# Design review: a nanobody against a bacterial urease complex component

Target, a bacterial urease complex component: MKKQKLISNQMEKHTIATKMQKTNLKSLSRFMQILDGSFPSGVFVHSFGLEPHILKEKVKDINSLKIYLENLIIDQYSKIEFVYVKKVYEALEKEKLNLVKKLDNELGTYLTFEFAKASRDIGQNYFAQIKNLASKDIVKEYFSLIENKFCIGNEIIVLSVMAFDMDICLEDFIVMWTKKNLINIAVTTLKISRIKPSEIQKMLFEIDEILEKFDYKNIKNKITNFNPLFEEIIFAHKNLEPKLFVT

Starting nanobody, numbered sequentially along the chain: QVQLVESGGGSVQAGGSLRLSCAASGSNIILRTSGWYRQAPGKQRELVAAILPDGGTDYADFVKGRFTISRDNAKNTVYLQMNSLKPEDTAVYYCKAFIKNRYSDAPGEDYWGQGTQVTVSS

Computed backbone of the complex, before any changes:
């Protein structure tokens, strides 16, 4: 009777603990701090790899801004950044640190020059602020690779590794990272457009339907060689005189 | 107590070879990310080579092709095979390893050896 009662109590505690472990308030609070717009990530310097002239060309009103951001998710993030984050999570779960290193160092080869530069600069700024906050051994070891310059430290890789350290699931990370970037890009357009701040907030709420409907389970395992948004960005840079940015 | 002990240093003529060893003392330990660093007089300590838990390796540009890092997990020992040595390789060589207890959930920690002198004469 005592043994059977004790075993039953331990089973109930295990079940309850498992459910409560999936709700991690400390991780949510800490990751909100890291992603907050006041965090010293260097995002102020660049619009996440988009030069103001590209935004001026693509964004004329709130509707064109919304379309641009939707295309950024559908045609770039879902085909490049989300693929890399999924692979990073899988590599970390399997203790494959060398694979995380390879993924970090390869990411920039699929990005435009401006996106790749922003990814490195912002990623290094995040690394500098969070490198001593890691708790898991593999995450500490990854940060050591960045410190020793064996890893580039791209922004999404650094942040996804930190999210893994904090037991934030893949879907939650993708949503939070994407939303953070959309907010920052949209706010940057206030300087170069006639869009009202209130229009931006409403538009950002509307874009959440894409994030809600996205099929996180079927993120591809391979990068396509062609990305319409990627080509469009390259074409825009070829048509612009470099002297226009020398101020 | 966990300690890292380097051995295999010494003097050699240019073009020669040395094999450094770094043995971790202690029971029930696992060596994870490990590496070799060096510090010449008046210079900052610099990474020479690293070996990852899953076997991946990395080398500083100045030593690629001449040095090989390896690890024997059964002996908890990290090696640096140094070939075609040059006078500019003269330095104190330090072993560093991230070490975890095999049976504990406690976080792993970085450990440093005391260093071994490598001298390469012209």
């Amino acid at each position: 009777m005592k043994k059977q009662k004790l075993i039953s109590n331990q089973m109930e505690k295990h079940t309850i603990a498992t459910k409560m472990q999936k709700t991690n308030l400390k991780s949510l609070s800490r990751f909100m701090q890291i992603l907050d717009g006041s965090f010293p990530s260097g995002v102020f310097v660049h619009s996440f790899g988009l030069e103001p002239h590209i935004l001026k060309e693509k964004v004329k009103d709130i509707n064109s801004l919304k379309i641009y951001l939707e295309n950024l998710i559908i045609d770039q993030y879902s085909k490049i950044e989300f693929v890399y984050v999924k692979k990073v999570y899988e590599a970390l779960e399997k203790e494959k640190l060398n694979l995380v290193k390879k993924l970090d160092n390869e990411l920039g080869t699929y990005l435009t020059f401006e996106f790749a530069k922003a990814s490195r600069d912002i990623g290094q700024n995040y690394f500098a602020q969070i490198k001593n906050l890691a708790s898991k051994d593999i995450v500490k070891e990854y940060f050591s690779l960045i410190e020793n310059k064996f890893c580039i430290g791209n922004e999404i890789i650094v942040l996804s590794v930190m999210a893994f350290d904090m037991d934030i699931c893949l879907e939650d990370f993708i949503v939070m990272w994407t939303k953070k970037n959309l907010i920052n890009i949209a706010v940057t357009t206030l300087k170069i457009s006639r869009i009202k701040p209130s229009e931006i907030q409403k538009m950002l709420f509307e874009i959440d339907e894409i994030l809600e409907k996205f099929d996180y389970k079927n993120i591809k395992n391979k990068i396509t060689n062609f990305n319409p948004l990627f080509e469009e960005i390259i074409f825009a840079h070829k048509n612009l005189e470099p002297k226009l940015f020398v101020t | 107590q966990v300690q890292l002990v380097e051995s295999g240093g010494g003097s050699v003529q240019a073009g020669g070879s040395l094999r450094l060893s770094c043995a971790a003392s202690g029971s029930n330990i696992i060596l994870r990310t490990s590496g070799w660093y060096r510090q010449a007089p008046g210079k900052q300590r610099e990474l020479v080579a690293a070996i990852l838990p899953d076997g991946g390796t990395d080398y500083a540009d100045f030593v690629k092709g001449r040095f090989t890092i390896s690890r024997d997990n059964a002996k908890n020992t990290v090696y640096l095979q140094m070939n075609s040595l040059k006078p500019e390789d003269t330095a104190v060589y330090y072993c560093k390893a991230f070490i975890k207890n095999r049976y504990s959930d406690a976080p792993g920690e970085d450990y440093w050896g005391q260093g071994t002198q490598v001298t390469v004469s012209s």

All structures and binding outcomes here are computed predictions, not laboratory measurements.

## R32Y and P107Y

The sequence containing R32Y and P107Y is predicted to bind far more loosely than the starting design, which serves as the reference. Arg32, in the binder's CDR1, forms salt bridges with target Glu95 and Glu141, while Pro107 in CDR3 only grazes target Asp137 and Lys140. The mutant cannot be placed reliably on the target. Removing a positive charge from between two carboxylates is a plausible cause, though either tyrosine could contribute.

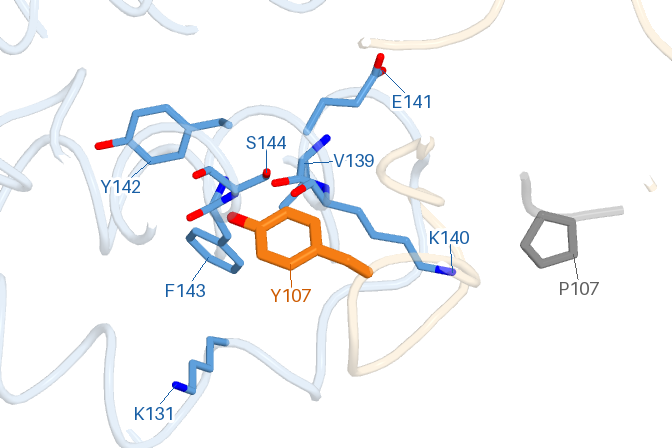
P107Y overlaid on the reference pose near target Lys140 and Glu141, with the old side chain gray, the new one orange and target residues blue. In every panel, a dashed line is a polar contact in that particular model; only those that persist from model to model count as bonds in the text.

## T33N and F98N

Carrying T33N and F98N, the binder falls far short of the reference in predicted binding. Thr33 in CDR1 hydrogen-bonds to target Glu141 through both backbone and side chain, whereas Asn33 merely rests against it. Phe98 in CDR3 lies across target Asp137, Lys140 and Glu141, a surface the smaller Asn98 hardly reaches. Binder Arg32 gains contact with target Asp137, but CDR2 residues Pro53 and Asp54 lose their packing against target Leu97.

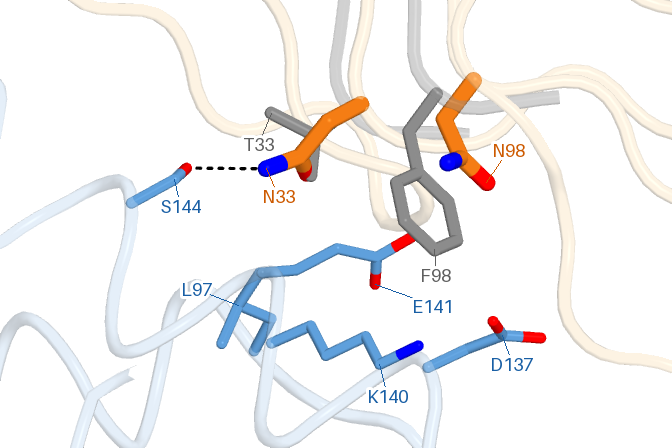
T33N and F98N with target Leu97, Asp137, Lys140 and Glu141.

## P107E

Built from the reference, the P107E mutant is modelled as neither appreciably stronger nor weaker. Where proline made only glancing contact, Glu107 sits against target Ser135 and forms a salt bridge with target Lys140. The new ion pair may only repay the cost of taking its charges out of water. The change is not kept.

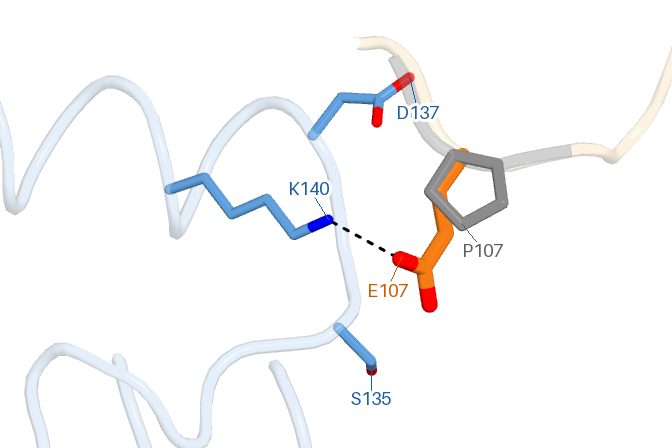
P107E beside target Ser135, Asp137 and Lys140.

## P107H and G108N

Together, P107H and G108N seem to hurt predicted binding. His107 finds no stable partner. Gly108 in CDR3 hydrogen-bonds to target Asp137 through its backbone, and Asn108 still bonds to that residue and adds packing. The losses lie farther away: binder Thr33 gives up its backbone bond to target Glu141, and binder Asp54 its bond and packing with target Leu97. This suggests that the altered CDR3 shifts how the other loops sit.

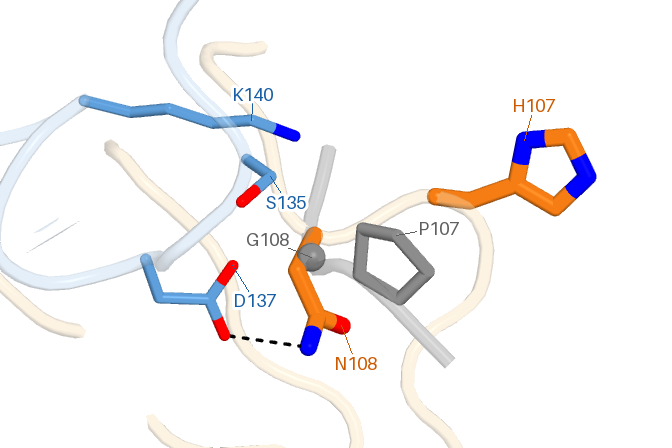
P107H and G108N near target Ser135, Asp137 and Lys140.

## D58Y

The sequence containing D58Y is expected to bind more loosely than the reference. Asp58 in CDR2 lies against target Lys101 and Phe150 and forms a salt bridge with the lysine. Tyr58 retains only the Phe150 contact. Since packing against Lys101 disappears along with the ion pair, the large, rigid ring may simply fit this space poorly.

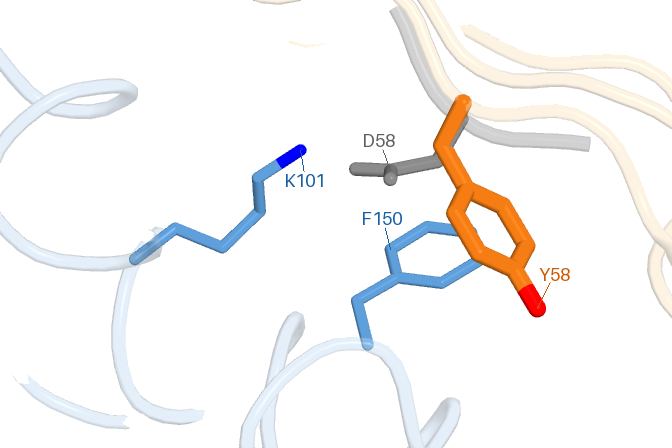
D58Y with target Lys101 and Phe150.

## R32K and F98E

With R32K and F98E, the binder greatly underperforms the reference in computed binding, and no dependable pose emerges. Lysine keeps the charge at position 32 but lacks arginine's broad guanidinium group, which can engage target Glu95 and Glu141 together. Glu98 would bring a negative charge up to target Asp137 and Glu141. Either change could account for the loss.

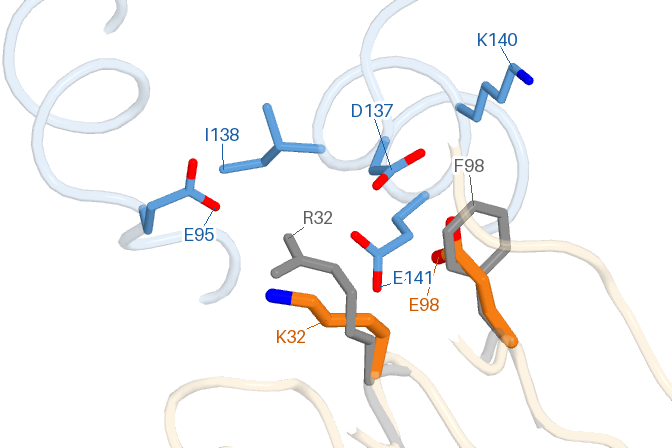
R32K and F98E overlaid on the reference pose, with target Glu95, Asp137, Lys140 and Glu141.

## T33I and G108R

Adding T33I and G108R to the reference gives a much weaker predicted binder. Ile33 touches target Glu141 and Leu145 but makes neither of threonine's hydrogen bonds. Arg108 forms a salt bridge with target Asp137, yet also approaches the like-charged target Lys140, and binder Phe98 loses its packing against both. The added ion pair apparently cannot offset these disruptions.

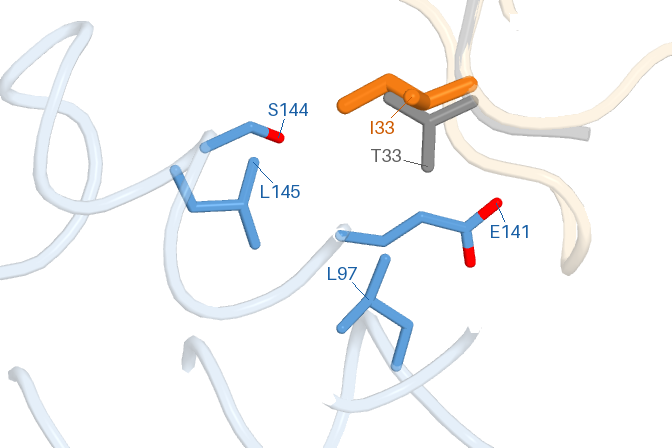
T33I among target Leu97, Glu141, Ser144 and Leu145.

## R32K and Y59L

R32K with Y59L appears to damage predicted binding severely. Tyr59 in CDR2 only brushes target Phe150, so it has little direct contact to lose, although it could support the nanobody's own structure. As with the earlier Lys32 mutant, the binding geometry is uncertain. The shared change suggests that positive charge alone is insufficient at position 32.

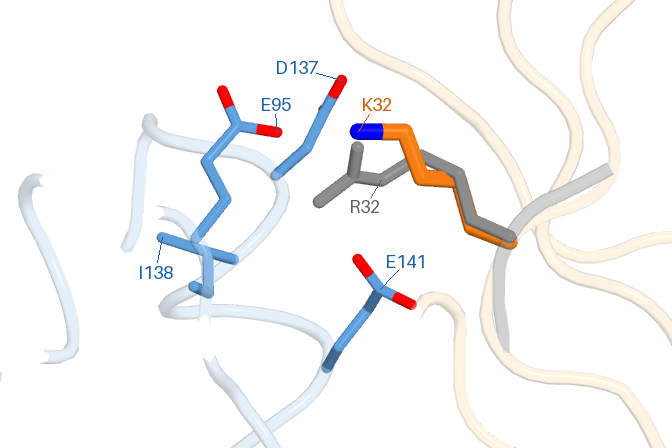
R32K near target Glu95, Asp137 and Glu141.

## R32Q

The sequence containing R32Q alone is computed to bind far more loosely than the reference, and it has no trustworthy pose. Glutamine can donate hydrogen bonds, but it is shorter than arginine and neutral, so it cannot reproduce the salt bridges to target Glu95 and Glu141. Here the loss can be assigned to position 32 itself.

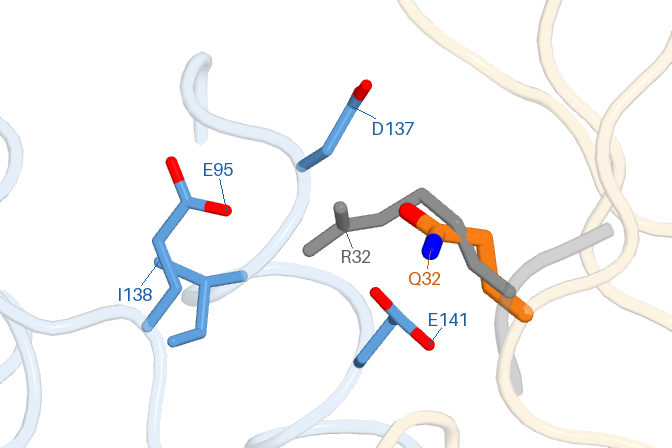
R32Q near target Glu95, Asp137 and Glu141.

## D54M and P107E

The binder carrying D54M and P107E trails the reference by a wide margin in predicted binding, with no convincing placement on the target. In the reference, Asp54 nestles against target Lys96, Leu97 and Asn98 and hydrogen-bonds to the backbone of the latter two. Methionine has no carboxylate to accept such bonds. Because P107E alone is about neutral, D54M is the likelier cause.

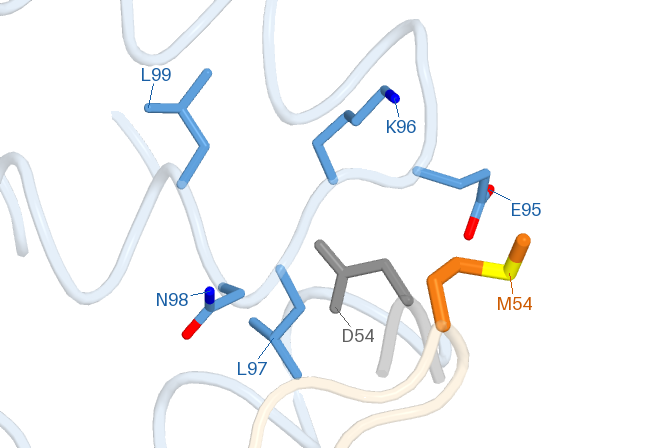
D54M overlaid on the reference pose beside target Lys96, Leu97 and Asn98.

## D54E and F98M

The mutant made with D54E and F98M is predicted to be about as strong as the reference. Glu54 preserves the bonds to the backbone of target Leu97 and Asn98, which suggests that the carboxylate matters more than its exact reach. Met98 covers the same target residues as phenylalanine. Binder Arg32 gains packing with target Asp137, while binder Leu52 and Pro53 lose it with target Leu145 and Leu97, respectively. The reference stays as it is.

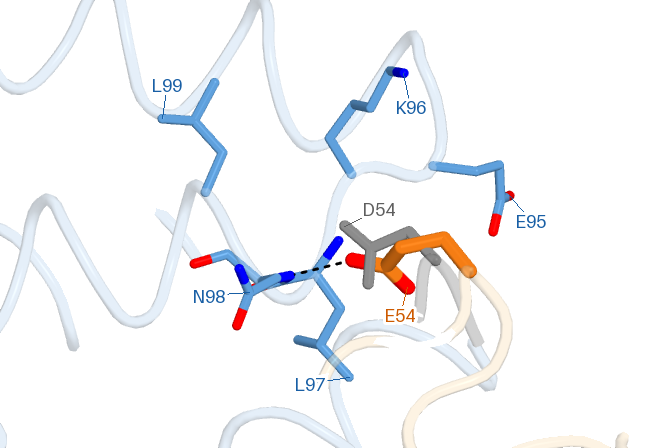
D54E beside target Lys96, Leu97 and Asn98.

## T33H and F98K

The pairing of T33H and F98K looks very harmful to modelled binding and leaves the pose unresolved. Histidine is probably too bulky to copy threonine's close bonding to target Glu141. Lys98 might seem suited to target Asp137 and Glu141, but it would also lie near target Lys140 and replace a nonpolar surface. The two effects cannot be separated.

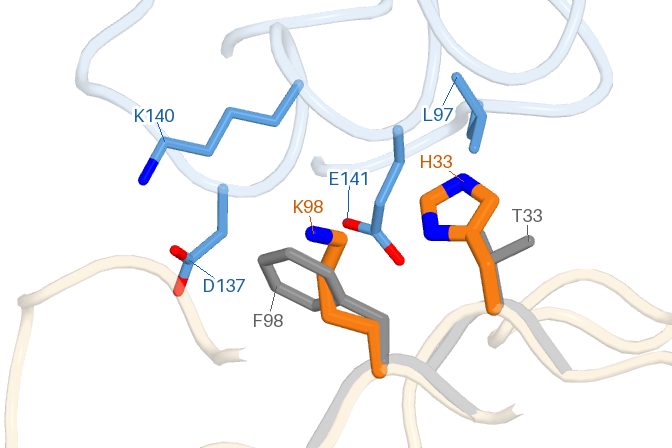
T33H and F98K overlaid on the reference pose, with target Leu97, Asp137, Lys140 and Glu141.

## A50L and P107N

The sequence containing A50L and P107N is predicted to bind more tightly and becomes the reference. Ala50 in CDR2 scarcely reaches target Phe150, whereas the longer Leu50 packs against it. Asn107 replaces proline's marginal contacts with a hydrogen bond to the backbone of target Ser135. Both changes give an underused position a chemically suitable partner, and either or both may supply the gain.

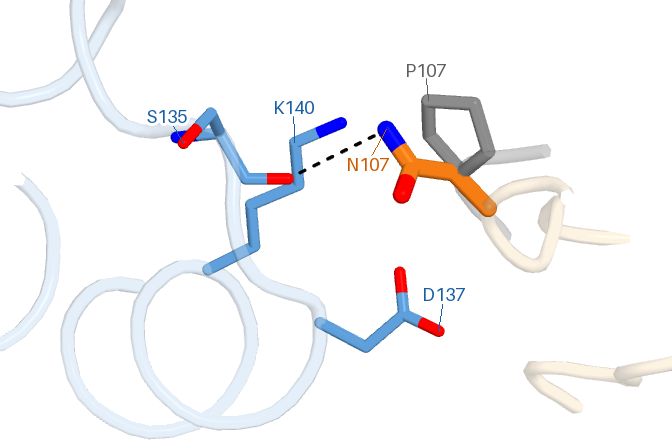
P107N with target Ser135, Asp137 and Lys140.

## D58I

With D58I added, the binder outperforms the new reference in predicted binding, and the change is carried forward. Ile58 gives up the salt bridge to target Lys101 but, unlike tyrosine, stays packed against both Lys101 and Phe150. A compact hydrophobic side chain plausibly suits the lysine's aliphatic stem and the aromatic ring. Binder Leu50, absent from the tyrosine mutant, may also favor a nonpolar neighbor.

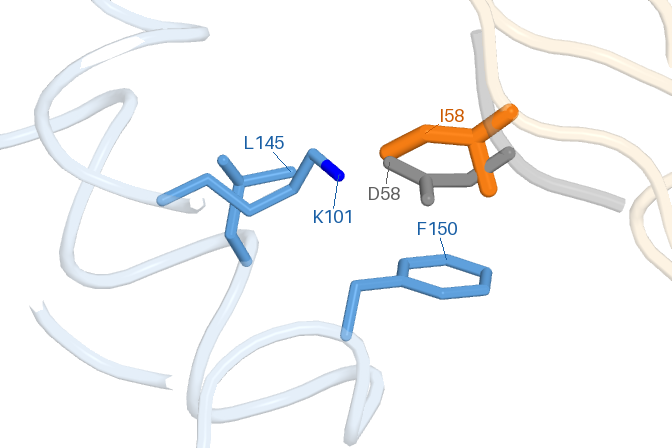
D58I among target Lys101, Leu145 and Phe150.

## R32W and F98A

Built on the updated reference, the R32W and F98A mutant is by far the weaker predicted binder and has no well-defined pose. Tryptophan cannot form arginine's salt bridges, and alanine is probably too short to replace Phe98 against target Asp137 and Glu141. The result agrees with the other Arg32 replacements, though F98A may add to the loss.

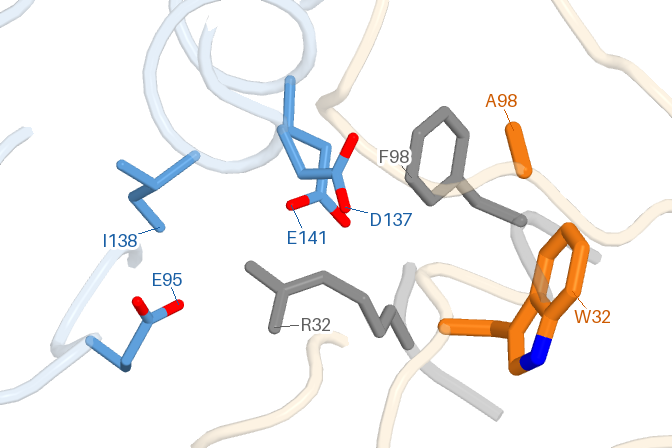
R32W and F98A overlaid on the reference pose, with target Glu95, Asp137 and Glu141.

## P53V and F98M

P53V and F98M together seem to help predicted binding, and both are kept. Val53 maintains proline's contact with target Leu97 and also reaches target Glu141. Met98 preserves the packing against target Asp137 and Glu141, and binder Arg32 gains a salt bridge to Asp137. Methionine's flexibility may give the arginine room, but F98M brings no net gain alongside D54E, and neither change is tested alone.

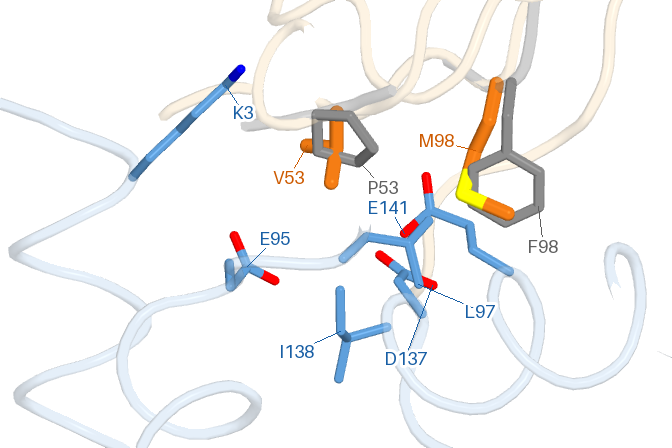
P53V and F98M with target Glu95, Leu97, Asp137 and Glu141.

## A50L, P53V, D58I, F98M and P107N together

The best design carries these five changes. It has a confidently modelled interface and is predicted to bind far better than the starting nanobody.

Final sequence: QVQLVESGGGSVQAGGSLRLSCAASGSNIILRTSGWYRQAPGKQRELVALILVDGGTIYADFVKGRFTISRDNAKNTVYLQMNSLKPEDTAVYYCKAMIKNRYSDANGEDYWGQGTQVTVSS

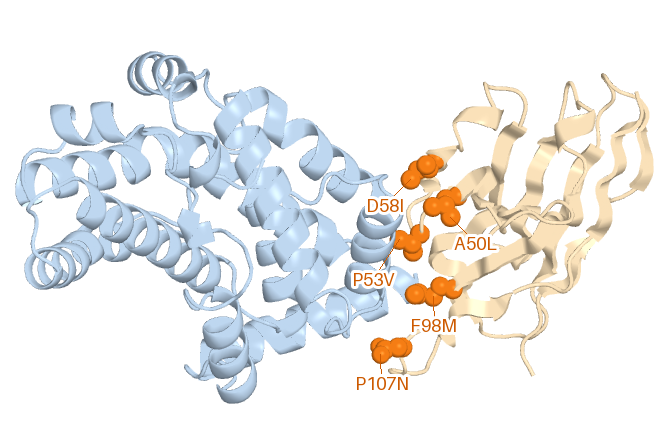
The whole final complex, with the target pale blue, the binder pale orange and side chains that differ from the start as orange spheres.

Against the target's acidic cluster of Glu95, Asp137 and Glu141, the predictions favor arginine at binder position 32, supported by a small hydrogen-bonding threonine at 33. Binder Lys100 adds a salt bridge to target Asp137, and the Gly108 backbone bonds to the same residue. Position 98 suits a sizeable nonpolar side chain, either methionine or phenylalanine.

In CDR2, they favor a carboxylate at 54 to engage the backbone of target Leu97 and Asn98, with aliphatic residues around it. Binder Leu52 and Val53 cover target Leu97, while Leu50, Ile58 and framework Leu47 gather around target Phe150. In CDR3, Asn107 offers a neutral bond to the backbone of target Ser135, though its individual benefit is unknown.

The predictions argue most clearly against replacing Arg32, apparently even with lysine, and against tyrosine at 58. Paired changes also caution against replacing Thr33, removing the carboxylate at 54, enlarging Gly108, or making 98 tiny, polar or charged. A salt bridge is no guarantee of better predicted binding: adding one at 107 makes little difference, and trading one for nonpolar packing at 58 helps.